# A minibinder against a DUF86 domain-containing protein

A tryptophan on a loop was the most distinctive residue of the site, which otherwise consisted largely of helices bearing leucines, phenylalanines and scattered charges. The target was a DUF86 domain-containing protein from Candidatus Poseidoniales, and the binder had 78 residues. All structures and binding outcomes were computed, not measured.

Target sequence: MLSGGNMLSIYLGRLKNQLQLVEECLELLVEARKFIDDGSEDQGFWALSLKERDIFCNEARFILDSLKLHLIGKINQVEVTSKMSSLKIKAMRYDARHAMEEGQ

Starting binder: SVREIFDDTLKKANEHLKAGDYDKHLKVLKARIQFDISVSYYKKGDDKKAESYLEKASDILKVVEPGISLDNVFKELD

Folding the sequences together gives this model.
């Protein structure tokens, strides 16, 4: 991977943006749920009953929760890989520094 | 049409989760939820909140579904 740090950072940023979008949708579903819970019958344009709105909100939440878990898993995998690489570099620098000090 | 795009939103989002290409369909789902909230506020007479949510949904659709417009959608609801 050319400039592997930049590509990993871009990929991680994309995953975090997708997770933010999923979380925004989940928050909006809380707002949408209020109209179900106030007990109003929906006689309007969409012809949606309280049951149909409840089904939509529940199915949308299930899909979004599943995707949230998937994205969290991917983000954790990328971050663990990045941390392991950083710790290996830091350990190499520490060993080199201590080898020089011993040579004195 | 807007209705067809919104009615298929969950099916398409679910299908593209398996393919790993879901950014567009997440945005369409967000627009659908915002539109549903907009309609609910419109019916309760809160025109300012209804238009605010409608504008948010429209802004998303202009980017991800070129050629689709939510202009005048509340006239069609009546």
């Amino acid at each position: 991977m050319l400039s592997g740090g930049n590509m990993l950072s871009i990929y991680l940023g994309r995953l975090k943006n997708q997770l933010q979008l999923v979380e925004e949708c989940l928050e909006l579903l809380v707002e949408a749920r209020k109209f179900i819970d106030d007990g109003s019958e929906d006689q309007g344009f969409w012809a949606l009953s309280l049951k149909e709105r409840d089904i939509f909100c529940n199915e949308a939440r299930f899909i979004l929760d599943s995707l949230k878990l998937h994205l969290i898993g991917k983000i954790n995998q990328v971050e663990v890989t990045s941390k392991m690489s950083s710790l290996k570099i830091k350990a190499m620098r520490y060993d080199a520094r201590h080898a020089m000090e011993e040579g004195q | 049409s807007v209705r067809e795009i919104f009615d298929d939103t969950l099916k398409k989002a679910n299908e593209h989760l398996k393919a790993g290409d879901y950014d567009k369909h997440l945005k369409v789902l967000k627009a659908r939820i915002q539109f549903d909230i907009s309609v609910s506020y419109y019916k309760k007479g809160d025109d300012k909140k209804a238009e605010s949510y409608l504008e948010k949904a429209s802004d998303i659709l202009k980017v991800v579904e070129p050629g689709i417009s939510l202009d005048n959608v509340f006239k069609e609801l009546d």

The binder's second helix made most of the starting contacts, laying Leu26, Leu29, Ile33 and Ile37 against largely nonpolar target side chains. Its first helix reached the target's Trp46, Phe56 and Ile63. Each trial made one substitution in the template, meaning the best design so far.

## 1. Arg3→Glu

The binder was modified by Arg3→Glu, and its predicted affinity held steady. Arg3, in the first helix, had rested against the target's Trp46, whereas glutamate found no lasting partner. Arginine often lies favorably on aromatic rings, but this contact appeared dispensable in the starting design. The template was unchanged.

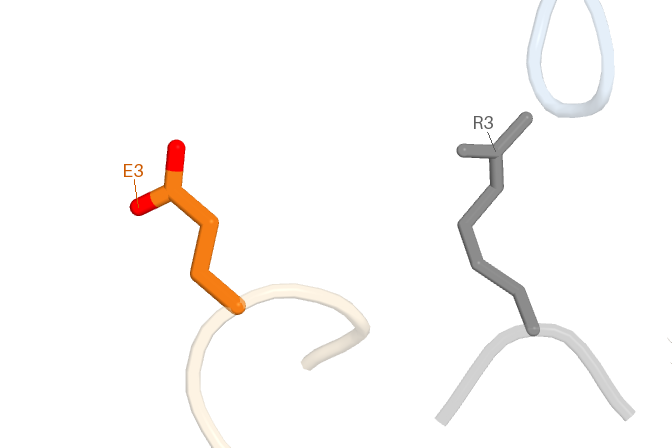
Arg3→Glu, with the old binder laid onto the new pose and no target residue near enough to draw; close-ups show the old side chain gray, the new one orange and target residues blue. Here and below, any dashes link polar atoms that lie close in one sampled model; a bond that most other predictions lack is treated as absent in the text.

## 2. Leu77→Arg

The Leu77→Arg form was predicted to grip the target about as tightly as the template. Leu77, in the fourth helix, had only grazed the target's Phe45 and Trp46. The longer arginine settled against Phe45, while the binder's Lys27 lost contact with the target's Leu21. The exchange brought no evident advantage and was not kept.

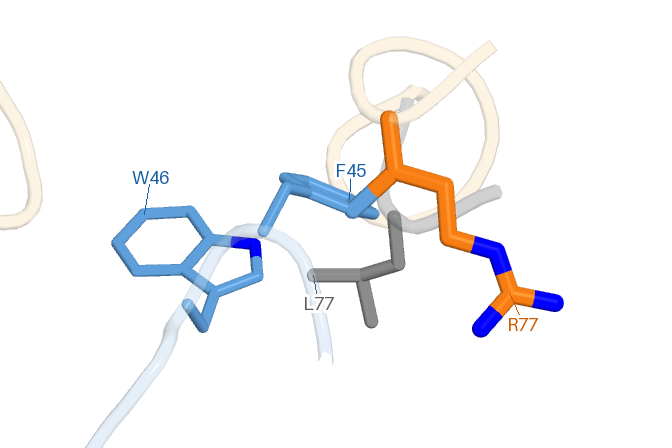
Leu77→Arg beside the target's Phe45 and Trp46.

## 3. Leu77→Phe

Predicted affinity after Leu77→Phe stood level with that of the template. The new ring packed against the target's Trp46, firming up what had been a glancing contact. Since neither arginine nor phenylalanine helped, reaching the loop from this position seemed to count for little. Leucine stayed.

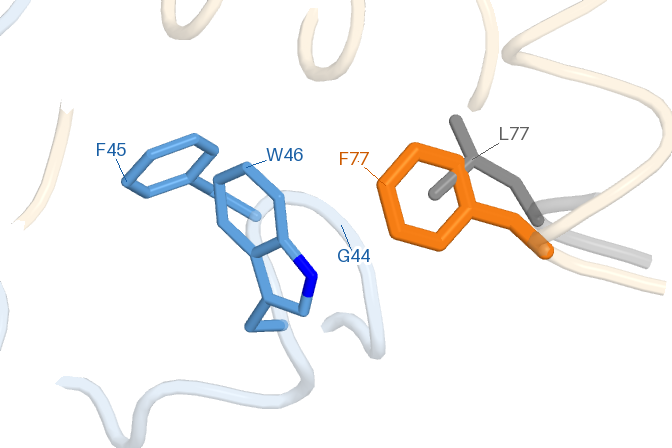
Leu77→Phe with the target's Gly44, Phe45 and Trp46.

## 4. Tyr22→Arg

Relative to the template, Tyr22→Arg made the modelled interaction neither stronger nor weaker. Tyr22, early in the second helix, had hydrogen-bonded to the target's Gln18 and packed against Gln18, Leu67 and Leu71. Arginine preserved all but the Leu71 contact, probably because it too combines a nonpolar stem with a hydrogen-bonding tip. Tyrosine was retained.

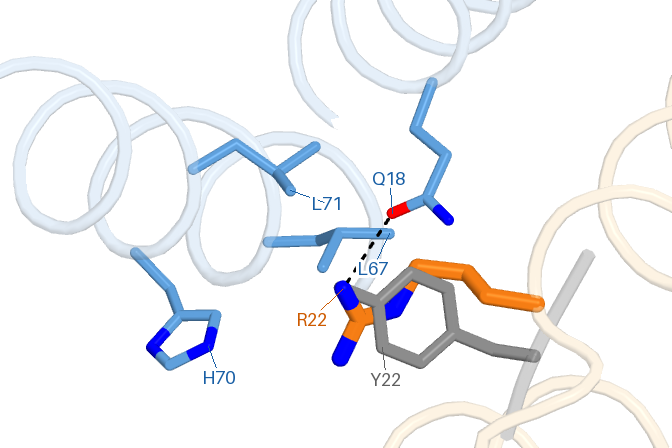
Tyr22→Arg among the target's Gln18, Leu67, His70 and Leu71.

## 5. Tyr41→Phe

For Tyr41→Phe, the affinity prediction showed no real departure from the template. Removing the hydroxyl from this second-helix residue ended its hydrogen bond to the target's Glu31, but the ring still lay against the target's Phe35. Elsewhere, binder Leu10 gained contact with target Glu59, and binder Lys27 left target Leu21. The hydrogen bond looked expendable, and the template stood.

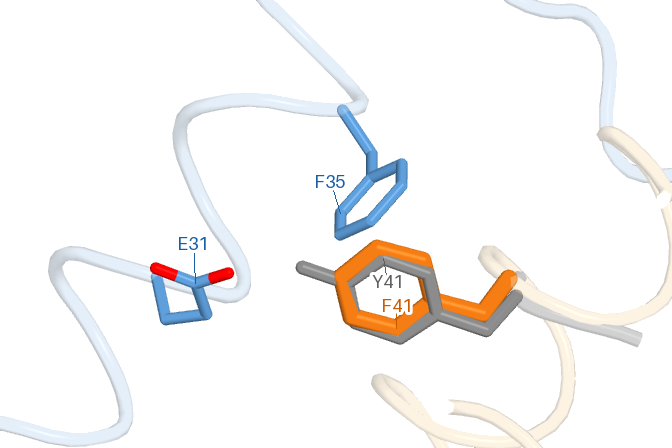
Tyr41→Phe next to the target's Glu31 and Phe35.

## 6. Ile33→Met

With Ile33→Met, the binder's computed affinity stayed about the same. Ile33, midway along the second helix, had nestled among the target's Cys25, Leu28, Leu29 and Phe56. Methionine lost Phe56 but kept the others, suggesting that this hydrophobic patch could accept a flexible chain in place of a branched one. It was not adopted.

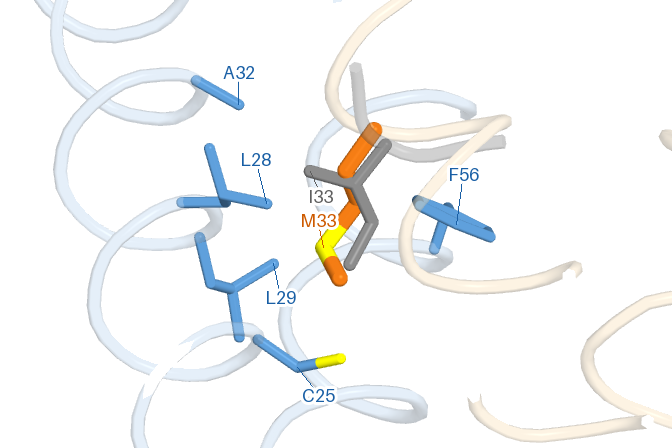
Ile33→Met amid the target's Cys25, Leu28, Leu29, Ala32 and Phe56.

## 7. Lys49→Glu

The Lys49→Glu form was predicted to hold the target more tightly. Neither residue at this third-helix position made steady contact with the target. Elsewhere, the binder's Phe35 came away from the target's Trp46, and the binder's Lys44 lost its salt bridge to the target's Asp38.

These contacts did not explain the gain. The charge reversal may have acted through longer-range electrostatics or the binder's own fold. This design became the template.

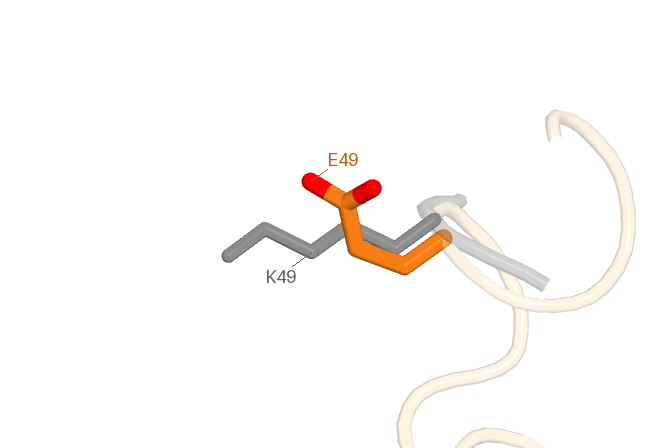
Lys49→Glu, with no target residue close enough to be drawn.

## 8. Lys44→Ala

Modelled affinity after Lys44→Ala fell below that of the new template. Lys44, late in the second helix, had packed against the target's Phe35, and alanine made no steady contact. New contacts formed from binder Asn14, Tyr22 and Lys30 to target Ile63, His70 (a hydrogen bond) and Leu21, respectively, but did not compensate. Lysine's long hydrocarbon stem probably provided useful cover for the ring, and it stayed.

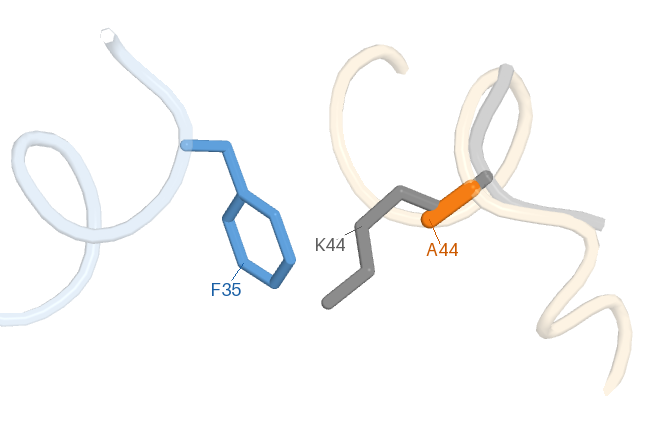
Lys44→Ala beside the target's Phe35.

## 9. Phe6→Tyr

Compared with the template, Phe6→Tyr made the predicted interaction far weaker. Phe6, in the first helix, had only brushed the target's Trp46. With tyrosine the binder shifted its pose, and the new side chain hydrogen-bonded to the backbone of the target's Gly4 and Gly5 and packed against Leu8 and Ser85.

Binder Leu10 left target Phe56 for Gly4 and Met7, and binder Ala13 met target Tyr11. These contacts belonged to a less favored arrangement, perhaps reached because the original one accommodated the hydroxyl poorly. The substitution was discarded.

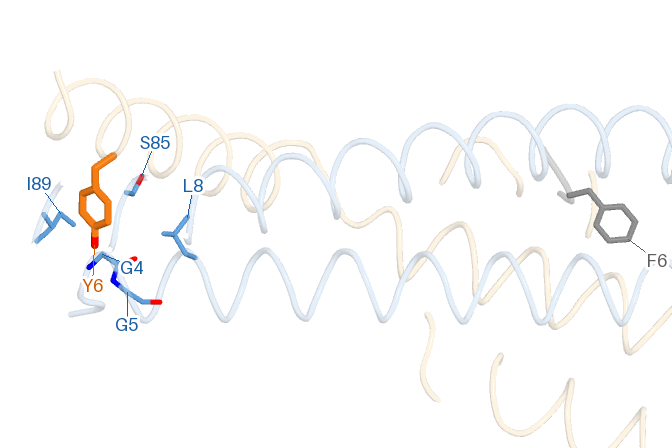
Phe6→Tyr with the target's Gly4, Gly5, Leu8, Ser85 and Ile89, the old binder laid onto the new pose.

## 10. Lys43→Ile

Lys43→Ile registered a decline in predicted affinity from the template. Lys43, in the second helix, had lain against the target's Trp46, while isoleucine merely skimmed Glu41 and Gln43. The binder's Phe35 and Leu77 picked up the target's Trp46 and Phe45, respectively, without making up the loss. A long, positively charged chain plausibly suited the tryptophan ring better than a short, branched one. Lysine was kept.

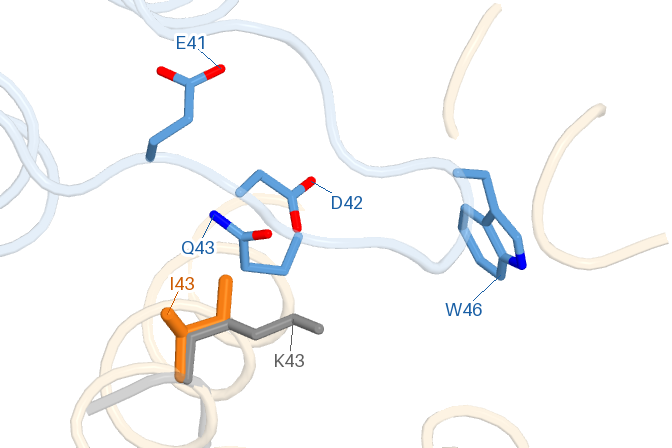
Lys43→Ile near the target's Glu41, Asp42, Gln43 and Trp46.

## 11. Phe6→Leu

The binder was altered by Phe6→Leu, and its predicted affinity fell sharply. Leucine made no steady target contact, and the pose shifted again. Phenylalanine's faint touch on the target's Trp46 could hardly explain so large a loss. As both a more polar ring and a smaller aliphatic chain had displaced the binder, Phe6 may have helped seat the first helix through its exact shape. It remained in the template.

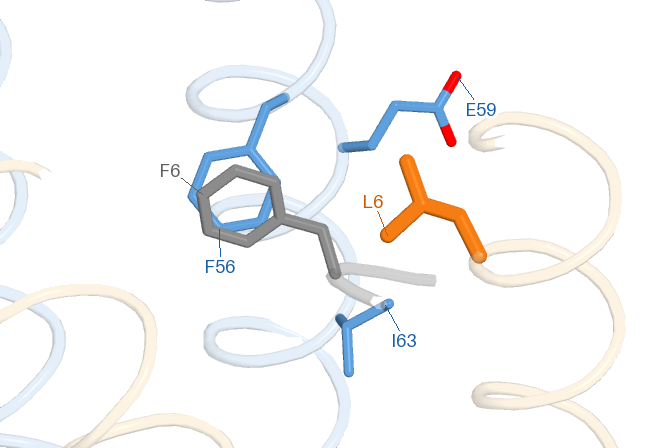
Phe6→Leu with the target's Phe56, Glu59 and Ile63, the old binder laid onto the new pose.

## 12. Tyr41→Lys

The Tyr41→Lys form was expected to grip the target less tightly. Lysine replaced the hydrogen bond to the target's Glu31 with a salt bridge and still touched the target's Phe35, while the binder's own Phe35 regained contact with target Trp46. Given that phenylalanine had been tolerated here on the earlier template, an aromatic ring seemed more valuable than a polar link to Glu31. Tyrosine stayed.

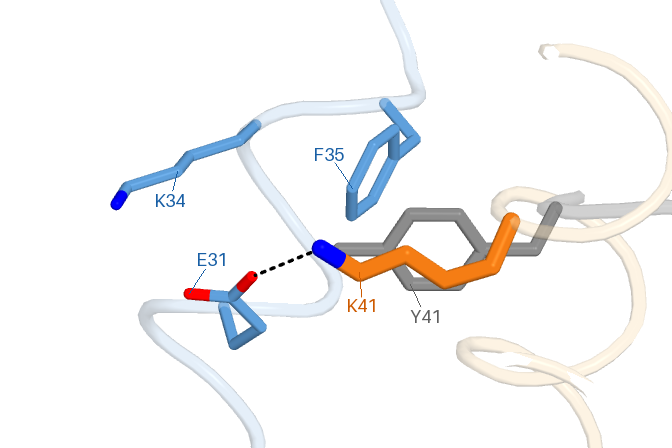
Tyr41→Lys with the target's Glu31, Lys34 and Phe35.

## 13. Arg32→Tyr

Computed affinity after Arg32→Tyr stood above that of the template. Both side chains at this second-helix position packed against the target's Phe56, and the binder's Arg3 gained contact with the target's Ala47. A rigid, uncharged ring may have fitted beside Phe56 better than a flexible, charged chain, although the adjustment at the loop could also have contributed. The substitution joined Glu49 in the template.

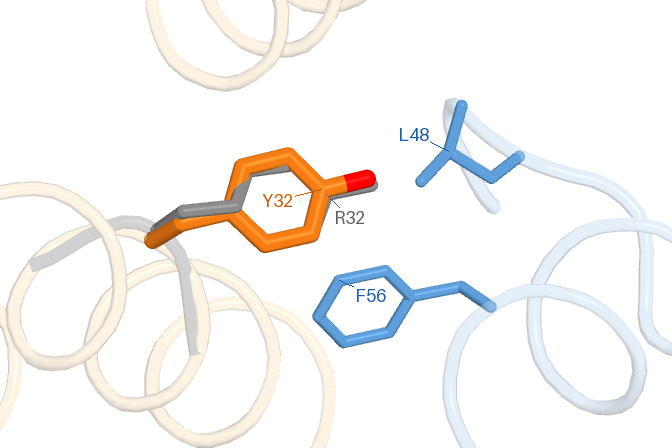
Arg32→Tyr beside the target's Leu48 and Phe56.

## 14. Ser40→Lys

Relative to that template, Ser40→Lys weakened the modelled interaction greatly. Ser40, in the second helix, had fitted against the target's Phe35 and Trp46 and hydrogen-bonded to Arg53. Lysine kept Phe35 but lost Trp46 and the hydrogen bond, and pressed its positive charge close to that of Arg53.

The binder's Arg3 and Phe6 also lost the target's Leu48, and Arg3 lost its salt bridge to Glu52. Bulk and repulsion probably both disturbed the fit, though this trial could not separate them. Serine was retained.

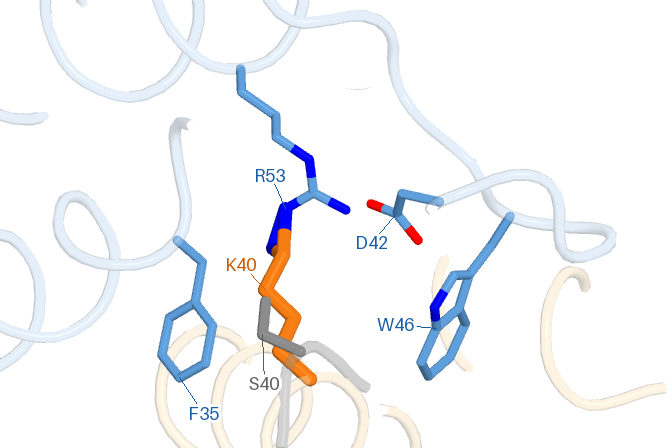
Ser40→Lys among the target's Phe35, Asp42, Trp46 and Arg53.

## 15. Leu10→Lys

For Leu10→Lys, predicted affinity showed no appreciable change from the template. Leu10, in the first helix, had packed against the target's Phe56, and lysine did likewise. Its methylene chain presumably stood in for leucine while the charged tip stayed solvated. The substitution was not carried forward.

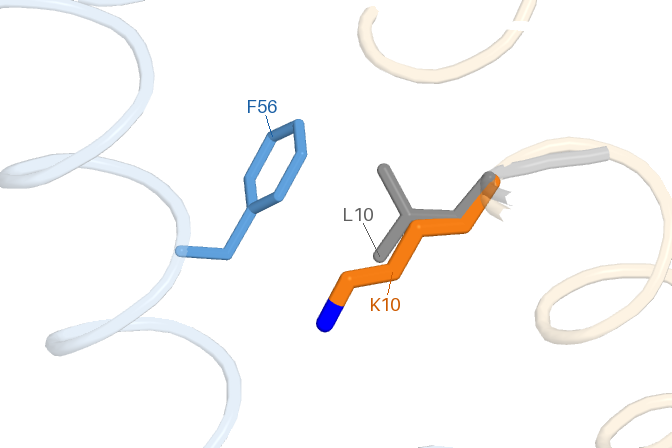
Leu10→Lys against the target's Phe56.

## 16. Tyr53→Asn

With Tyr53→Asn, the binder's expected affinity held steady. Tyr53, in the third helix, had made only marginal contact with the target's Leu28 and Glu31, and the smaller asparagine made none that lasted. Binder Arg3 gained a backbone-to-backbone hydrogen bond with target Trp46, while binder Lys43 lost its packing on that residue. These changes may have offset each other, and the template was left alone.

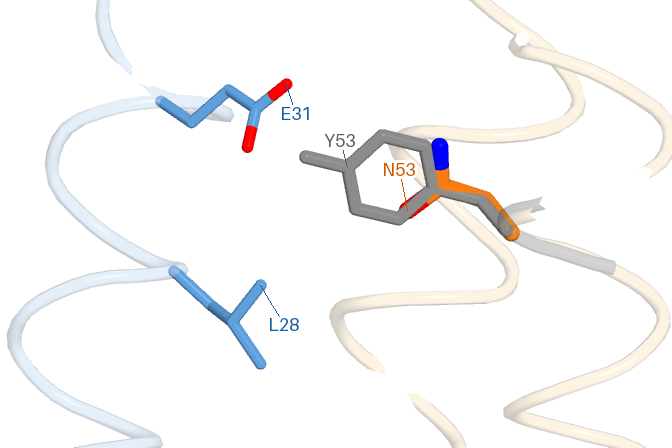
Tyr53→Asn near the target's Leu28 and Glu31.

## The best design and what the target favored

The best design came from trial 13 and carried Lys49→Glu and Arg32→Tyr. Its predicted binding was far better than that of the start, and its interface was modelled with confidence.

Final binder: SVREIFDDTLKKANEHLKAGDYDKHLKVLKAYIQFDISVSYYKKGDDKEAESYLEKASDILKVVEPGISLDNVFKELD

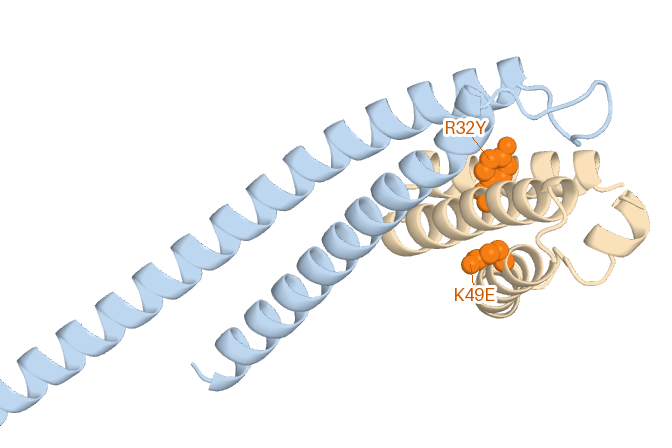
The whole final complex, with the target pale blue, the binder pale orange and the side chains that differ from the start as orange spheres.

The predictions favored a second helix with a nonpolar face. Binder Leu26, Leu29, Ile33 and Ile37 covered the target's helical surface, including Leu21, Cys25, Leu28, Phe56 and Leu67. Salt bridges joined binder Arg3, Lys30 and Asp36 to target Glu52, Glu24 and Arg53, respectively. Of these binder residues, only Ile33 and Arg3 were varied, so the roles of the rest were inferred from contacts alone.

Around the target's aromatic residues, the models preferred tyrosine to arginine at binder position 32, beside Phe56, and an aromatic ring at 41, against Phe35. They favored long lysine chains at 43 and 44, on Trp46 and Phe35, and a small hydrogen-bonding serine at 40, facing Arg53. Phenylalanine at 6, finally resting on the target's Ala47 and Leu48, and glutamate at 49, away from the interface, were also preferred, for less certain reasons. Binder positions 3, 10, 22, 33, 53 and 77 tolerated the replacements tried.

The predictions argued most strongly against replacing the binder's Phe6 or putting a bulky positive residue beside the target's Arg53. They also disfavored shortening the binder's Lys43 or Lys44, or trading the ring at position 41 for a salt bridge.